The surface this nanobody covers on its target, a bacterial BON domain-containing protein, includes one face of a helix, a neighbouring loop, and a short helix leading into an aspartate-bearing strand.

Target sequence: MVVGGAAGGGYYVGKDQRSVGQISDDTAITARINSHYLRDPDIKSRDIDVDTYQGVVTLHGTVPSTQALGRAIAIAKATKGVKQVVSKLSVAPGQ

Starting nanobody: QVQLVESGGGLVQAGGSLRLSCAASGRTDDIKTMGWFRQAPGKERESVAAIGLDVAYTHYADSVKGRFTISRDNSKNTVYLQMNSLKPEDTAVYYCAARDGFFNIYPKWYGYWGQGTQVTVSS

Folding the sequences together gives this model.
């Protein structure tokens, strides 16, 4: 059935091996982390992209200092549902 | 390389409806999210709605919840934005966008963009 297909459908899952339930949980984890970054006065949430796969969070982008790096990772690790954090963040001083 | 083409924009009176379409072509295998952003004159481009292509999820901006519905056909190459109960504040250029990742609210993280379609809502 095509009516509202995206809202209720079984989506094509090409290369992704996760169940629909795991993907939903991973999406919720990403949203929670982004909300925490948005509220943090020392993190520019615009400069960090968060991706979650089977509870493993990967952080891409830049932060202005090693202190901000540590805080971004700590926030992700403390977020409900997170099993592991992989940081691919770079420090770009003077931002 | 992914190409996105929007259609369905136009002029409508407040309270009216429009349906936007975005057709994707090219190397779409890795696209995980498609969505709509909008930009009014003098304002920053903002997220409107997004839909997962490999996961059944949707996201809506608070300003459009209950009025707009994002959907896609089963082929996963076309997404739609049904816009009901339109307000003058909805006037903007609407852009289709796509990325290889889950929803992100910020435009900078989207690698593919359409050219935009104008929606004008008169009072």
């Amino acid at each position: 059935m095509v009516v509202g297909g995206a809202a209720g459908g079984g989506y094509y899952v090409g290369k992704d091996q996760r169940s629909v339930g795991q993907i939903s949980d991973d999406t919720a984890i990403t949203a929670r982390i982004n909300s925490h970054y948005l509220r943090d006065p020392d993190i520019k949430s615009r400069d960090i992209d968060v991706d979650t796969y089977q509870g493993v969070v990967t952080l891409h982008g830049t932060v202005p200092s090693t202190q901000a790096l540590g805080r971004a990772i700590a926030i992700a690790k403390a977020t409900k549902g997170v099993k592991q954090v992989v940081s691919k963040l770079s420090v770009a001083p003077g931002q | 390389q992914v190409q996105l083409v929007e259609s369905g924009g136009g002029l409508v009176q407040a309270g009216g409806s429009l349906r936007l379409s975005c057709a994707a072509s090219g190397r779409t295998d890795d696209i995980k999210t498609m969505g709509w952003f909008r930009q009014a004159p003098g304002k920053e481009r903002e997220s409107v709605a997004a839909i997962g292509l490999d996961v059944a999820y949707t996201h809506y901006a608070d300003s459009v919840k209950g009025r707009f519905t994002i959907s896609r056909d089963n082929s996963k190459n076309t997404v739609y934005l049904q816009m009901n109960s339109l307000k003058p504040e909805d006037t903007a250029v609407y852009y289709c966008a796509a990325r290889d990742g889950f929803f992100n609210i910020y435009p900078k993280w989207y690698g593919y963009w359409g050219q935009g379609t104008q929606v004008t809502v008169s009072s």

Numbering runs sequentially along each chain and follows no antibody scheme. All structures and outcomes here are computed predictions, untested by experiment.

Initially, the binder's CDR2 lies against target Tyr11, Ile23 and Thr27, CDR3 covers target Ser45 through Asp49, and framework Glu44 pairs with target Arg46. Each round makes swaps in the template, the best binder so far, and is judged against it.

Round 1 combines I51M and Y106D. Binder Ile51 grazes target Tyr11, while Tyr106 in CDR3 hydrogen-bonds to target Ser45 and rests against it and Arg46. Predicted binding is reduced. The variant cannot be placed reliably, perhaps because aspartate lacks the ring's packing surface, though either swap could be responsible.

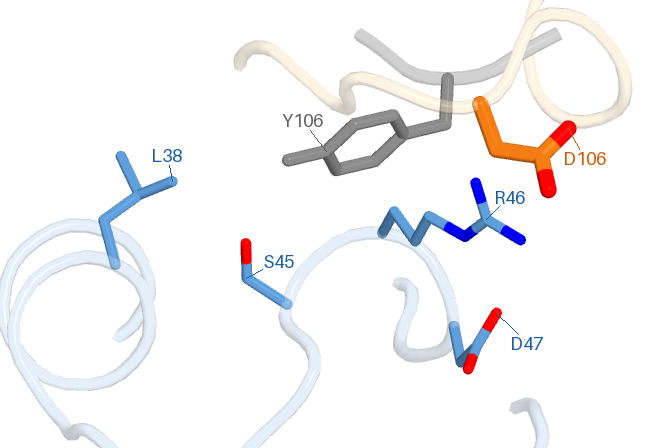
Y106D, with the old side chain gray, the new one orange, and target Leu38, Ser45, Arg46 and Asp47 blue. Dashes in these pictures mark polar contacts in a single prediction; the text goes by what most predictions agree on, which may be fewer bonds.

Round 2 tries D54E and W109H. In CDR2, Asp54 sits near the like-charged target Asp16; in CDR3, Trp109 covers target Asp47, Ile48 and Asp49 and hydrogen-bonds to the Arg46 backbone. The pair is predicted to be deleterious. No dependable complex emerges; plausibly glutamate preserves the repulsion while histidine covers less surface.

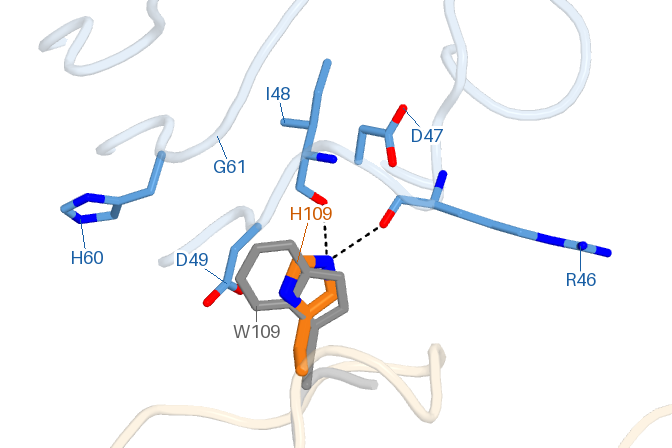
W109H beside target Arg46 through Asp49, His60 and Gly61.

Round 3 makes K32Y and D54L. Lys32 in CDR1 has no steady partner, and binder Asp54 still faces target Asp16. Predicted binding is greatly improved, and both swaps enter the template. Tyr32 hydrogen-bonds to and lies against target Asp16, while Leu54 brushes target Ile23. The binder shifts, its Val55 gaining target Ser24 and its Arg72 leaving target Tyr11. Relieved repulsion and the new hydrogen bond may both contribute.

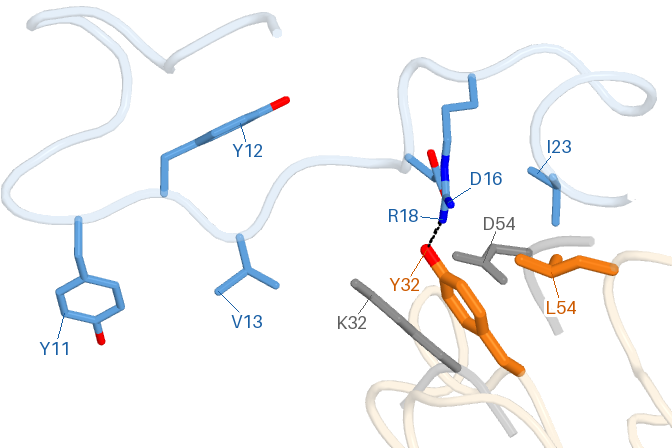
D54L and K32Y among target Tyr11, Asp16, Arg18 and Ile23.

Round 4 pairs Y57I with R99Y. Tyr57 in CDR2 leans on target Thr27, and Arg99 in CDR3 forms a salt bridge with target Asp49. This is a much poorer predicted binder, with no trustworthy placement. Tyrosine cannot supply a positive charge and isoleucine has less reach than a ring, so both contacts may suffer.

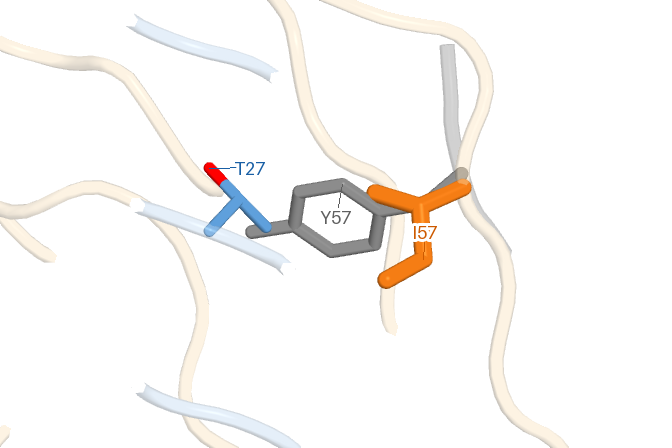
Y57I overlaid on the template's pose, beside target Thr27.

Round 5 tests F103R, at a CDR3 residue that only skims target Asn34. The variant is expected to be a far weaker binder. Its position is uncertain, and so slight a contact does not explain the loss; the phenylalanine may support the loop's own shape.

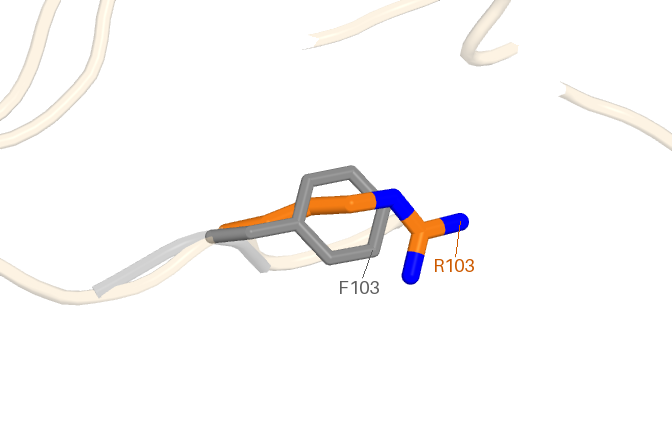
F103R overlaid on the template's pose, with no target residue near enough to draw.

Round 6 brings Y32D and F103W, replacing the binder's hydrogen-bond partner for target Asp16 and its ring near target Asn34. Predicted binding is sharply reduced, and no clear arrangement is found. Aspartate could repel Asp16, or tryptophan could crowd CDR3.

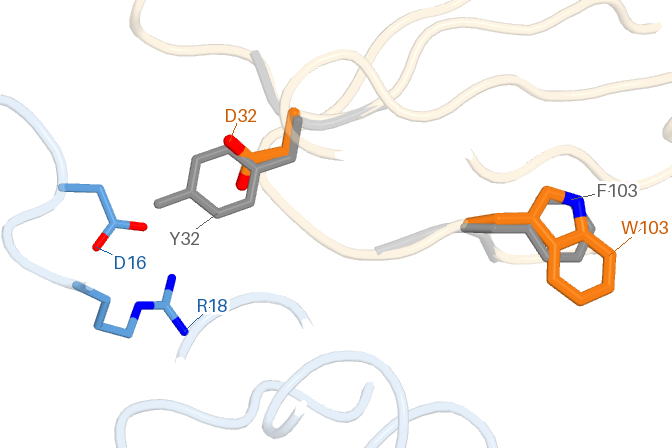
Y32D and F103W overlaid on the template's pose, with target Asp16 and Arg18.

Round 7 introduces V55Y in CDR2, where valine nestles against target Ile23 and Ser24. The swap is predicted to be strongly deleterious. The binder no longer docks convincingly, which suggests too little room for a large ring against this helix.

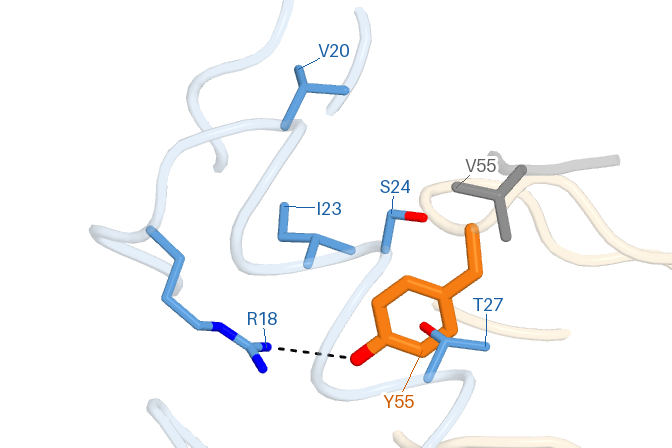
V55Y near target Val20, Ile23, Ser24 and Thr27.

Round 8 applies Y106K to the binder tyrosine lying on target Ser45 and Arg46. A much weaker binder is expected. There is no reliable pose to inspect, but lysine probably forfeits the ring's packing while bringing positive charge close to Arg46.

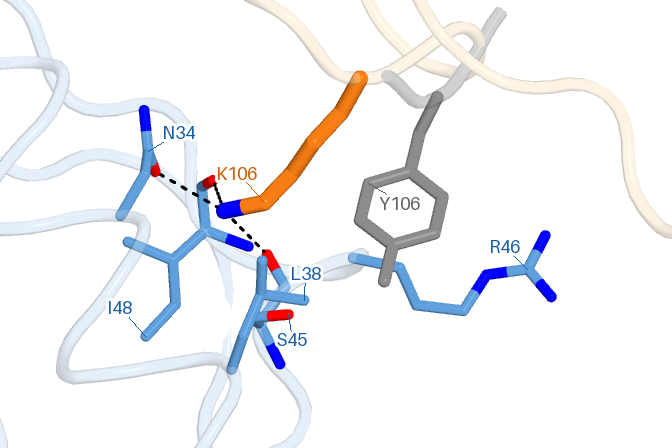
Y106K near target Leu38, Ser45, Arg46 and Ile48.

Round 9 makes F102L in CDR3, where phenylalanine covers target Thr27, Thr30 and Ala31. The result is a poorer predicted binder. In a shifted pose, leucine keeps both threonines but loses Ala31, apparently giving up packing with no new interaction in return.

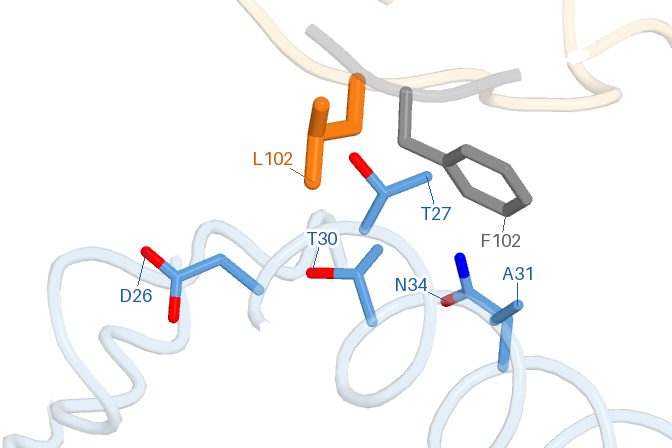
F102L beside target Thr27, Thr30 and Ala31.

Round 10 joins Y106E and K108R. Binder Tyr106 contacts target Ser45 and Arg46, and its CDR3 neighbour Lys108 forms a salt bridge with target Asp47. Predicted binding is greatly reduced, leaving the placement unresolved. Losing the tyrosine could suffice, as round 8 suggests, so the arginine's effect is unknown.

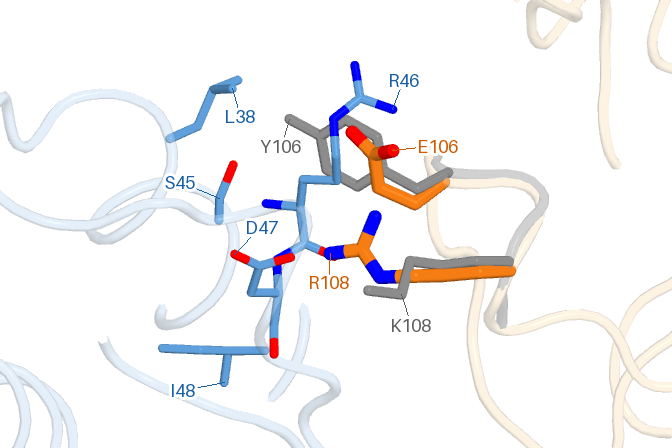
K108R and Y106E overlaid on the template's pose, with target Ser45, Arg46 and Asp47.

Round 11 tries Y32R and R99K, changing the binder's partners for target Asp16 and Asp49, respectively. Together they are predicted to be highly deleterious. The binder moves; its Lys99 retains the salt bridge, but its Arg32 finds no steady partner. The lost Asp16 contact may matter in this template, or lysine may be an imperfect substitute for arginine.

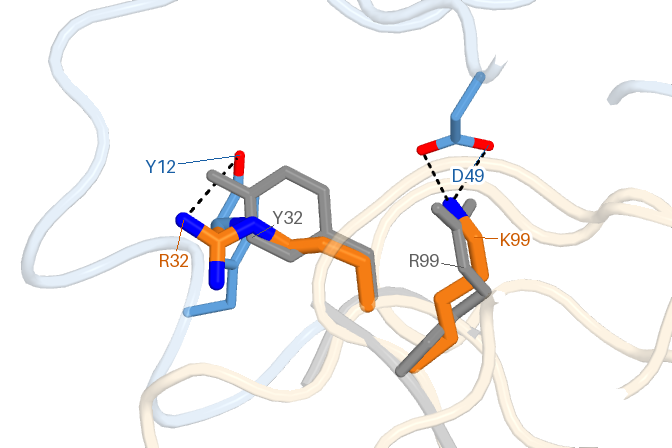
Y32R and R99K with target Tyr12 and Asp49, the old binder overlaid on the new pose.

Round 12 combines D30S and L54Y. Asp30 in CDR1 makes no lasting contact, and binder Leu54 just reaches target Ile23. The variant is expected to be a weaker binder. Tyr54 settles on target Val13, but the pose changes and binder Phe102 loses target Thr30, possibly costing more than the new contact returns.

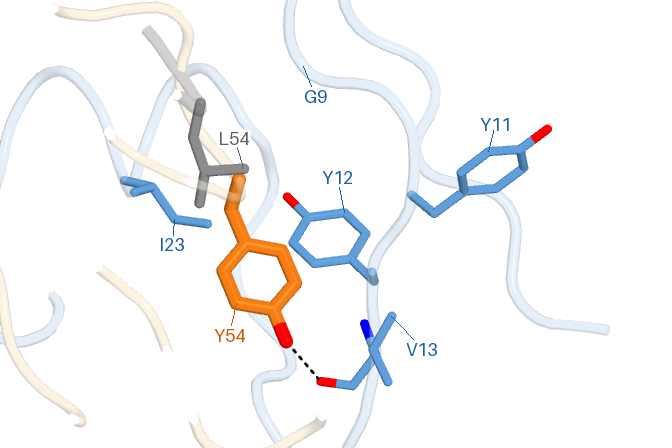
L54Y near target Tyr11, Tyr12, Val13 and Ile23.

Round 13 makes K108R and W109T, at the binder lysine paired with target Asp47 and the tryptophan spanning target Arg46 through Asp49. This is a far poorer predicted binder, without a credible pose. Threonine's inability to replace the broad indole is a likely cause, although the swaps are not separated.

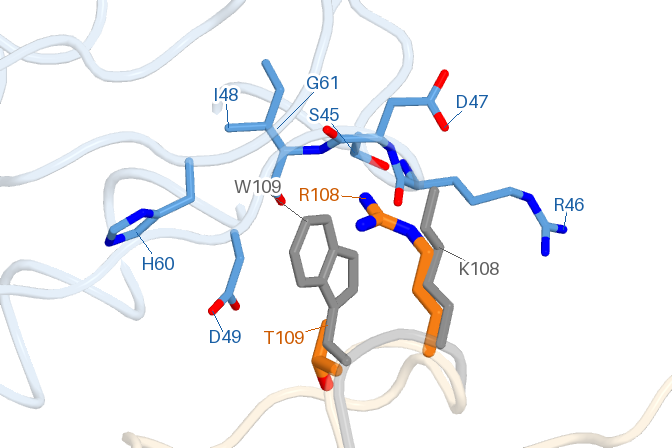
K108R and W109T overlaid on the template's pose, with target Ser45 through Asp49.

Round 14 tests Y32W, at the binder tyrosine hydrogen-bonded to target Asp16. Predicted binding is much reduced. Tryptophan only grazes target Asp16 and Arg18. As the binder shifts, its His59 and Phe103 meet target Met1 and its Val55 leaves target Ser24. Aromatic bulk seems no substitute for a well-placed polar contact.

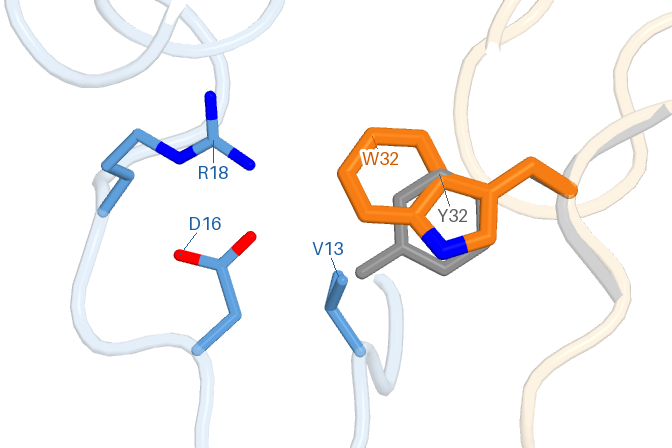
Y32W with target Val13, Asp16 and Arg18, the old binder overlaid on the new pose.

Round 15 pairs F102V with Y106K, replacing the binder's ring on target Thr27, Thr30 and Ala31 and its ring on target Ser45 and Arg46. A far weaker binder is expected, and its docking is uncertain. Y106K alone behaves similarly, so this says little about valine.

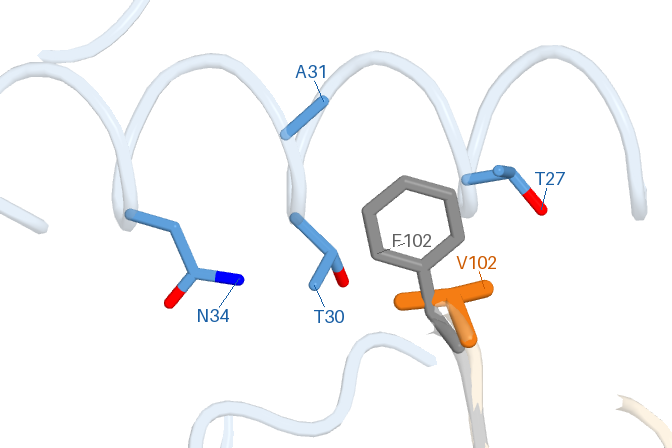
F102V overlaid on the template's pose, with target Thr27, Thr30, Ala31 and Asn34.

Round 16 applies F102D to the same binder phenylalanine on target Thr27, Thr30 and Ala31. The swap is predicted to be beneficial and joins the template. In an adjusted pose, Asp102 touches and hydrogen-bonds to target Thr30, bonds to the backbone of target Thr52, and uses its own backbone to bond to target Asp51. These hydrogen bonds, mostly unavailable to leucine, seem to outweigh the like charge of Asp51.

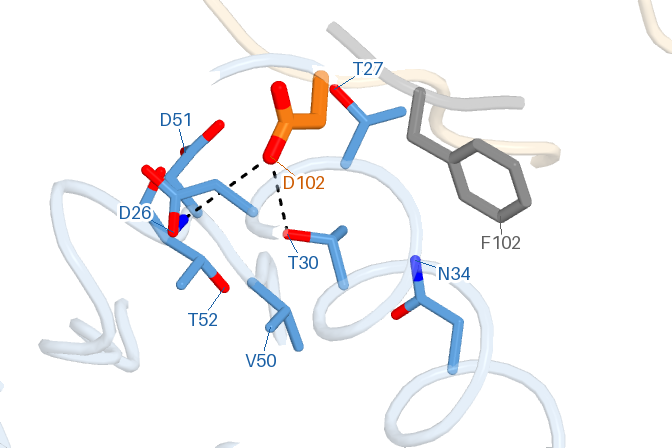
F102D among target Thr27, Thr30, Asp51 and Thr52.

Round 17 makes N104S in CDR3, where asparagine hydrogen-bonds to target Asp49. Predicted binding is severely reduced. Serine scarcely reaches Asp49, the pose moves, and binder Trp109 loses a contact with target Gly61. The shorter side chain probably cannot span the gap.

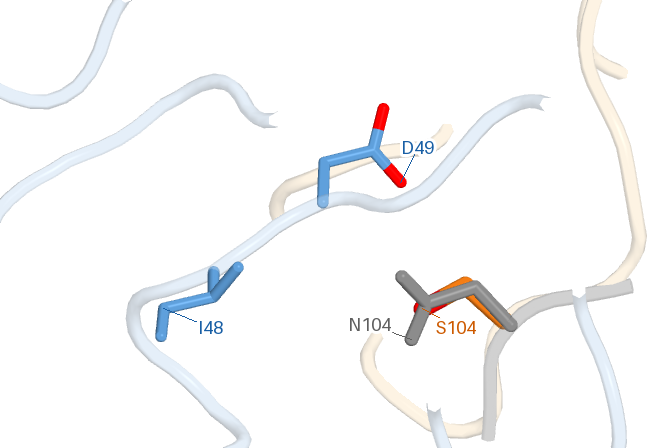
N104S beside target Ile48 and Asp49.

Round 18 combines D29S and Y32R in CDR1. Asp29 has no steady partner, and Tyr32 by now only brushes target Asp16 and Arg18. The variant is a better predicted binder and becomes the template. Arg32 forms a salt bridge with target Asp51 despite nearby target Arg18, and Ser29 skims target Val13. With the accompanying shift, binder Asp102 loses its backbone bond to Asp51. Arginine may offset the charge of these two aspartates, but both template and companion swap differ from round 11, so the credit cannot be assigned.

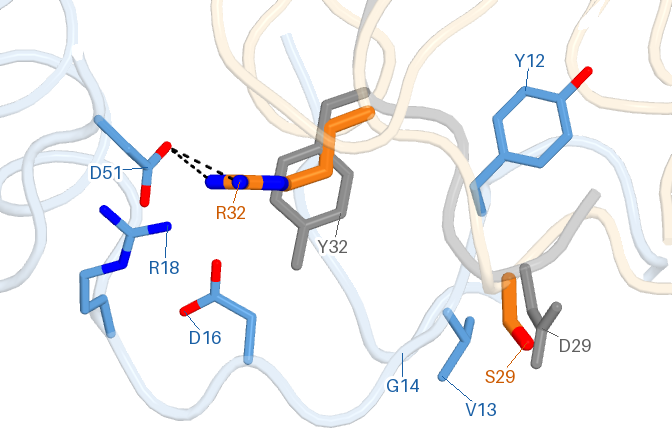
Y32R and D29S near target Val13, Asp16, Arg18 and Asp51.

The best design overall carries D29S, K32R, D54L and F102D. It is a far better predicted binder than the start, with a confidently modelled interface.

Final sequence: QVQLVESGGGLVQAGGSLRLSCAASGRTSDIRTMGWFRQAPGKERESVAAIGLLVAYTHYADSVKGRFTISRDNSKNTVYLQMNSLKPEDTAVYYCAARDGDFNIYPKWYGYWGQGTQVTVSS

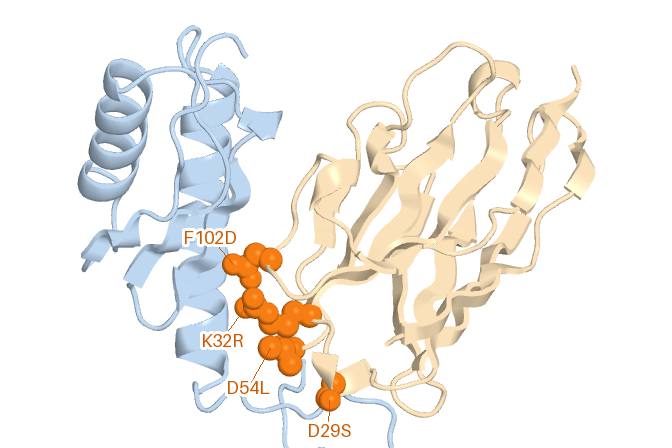
The final complex, with the target pale blue, the binder pale orange and side chains changed from the start as orange spheres.

The predictions favor a binder whose CDR3 grips target Ser45 through Asp49, with Tyr106 and Trp109 supplying rings that both pack and hydrogen-bond, and Asn104 reaching target Asp49. Complementary charges surround them: binder Arg99, Lys108 and Glu44 meet target Asp49, Asp47 and Arg46, respectively. Of these binder positions, only 106 and 104 are tested singly.

Along the target helix from Ile23 to Thr30, the favored binder has compact Val55, uncharged Leu54, aromatic Tyr57 and hydrogen-bonding Asp102, and it keeps Phe103. Binder position 32 appears to need a polar group that reaches a target aspartate: tyrosine for Asp16 or, alongside Ser29 and Asp102, arginine for Asp51. The predictions argue against large rings at 55, tryptophan at 32, charge at 106, arginine at 103, and shorter side chains at 104 or, less certainly, 109.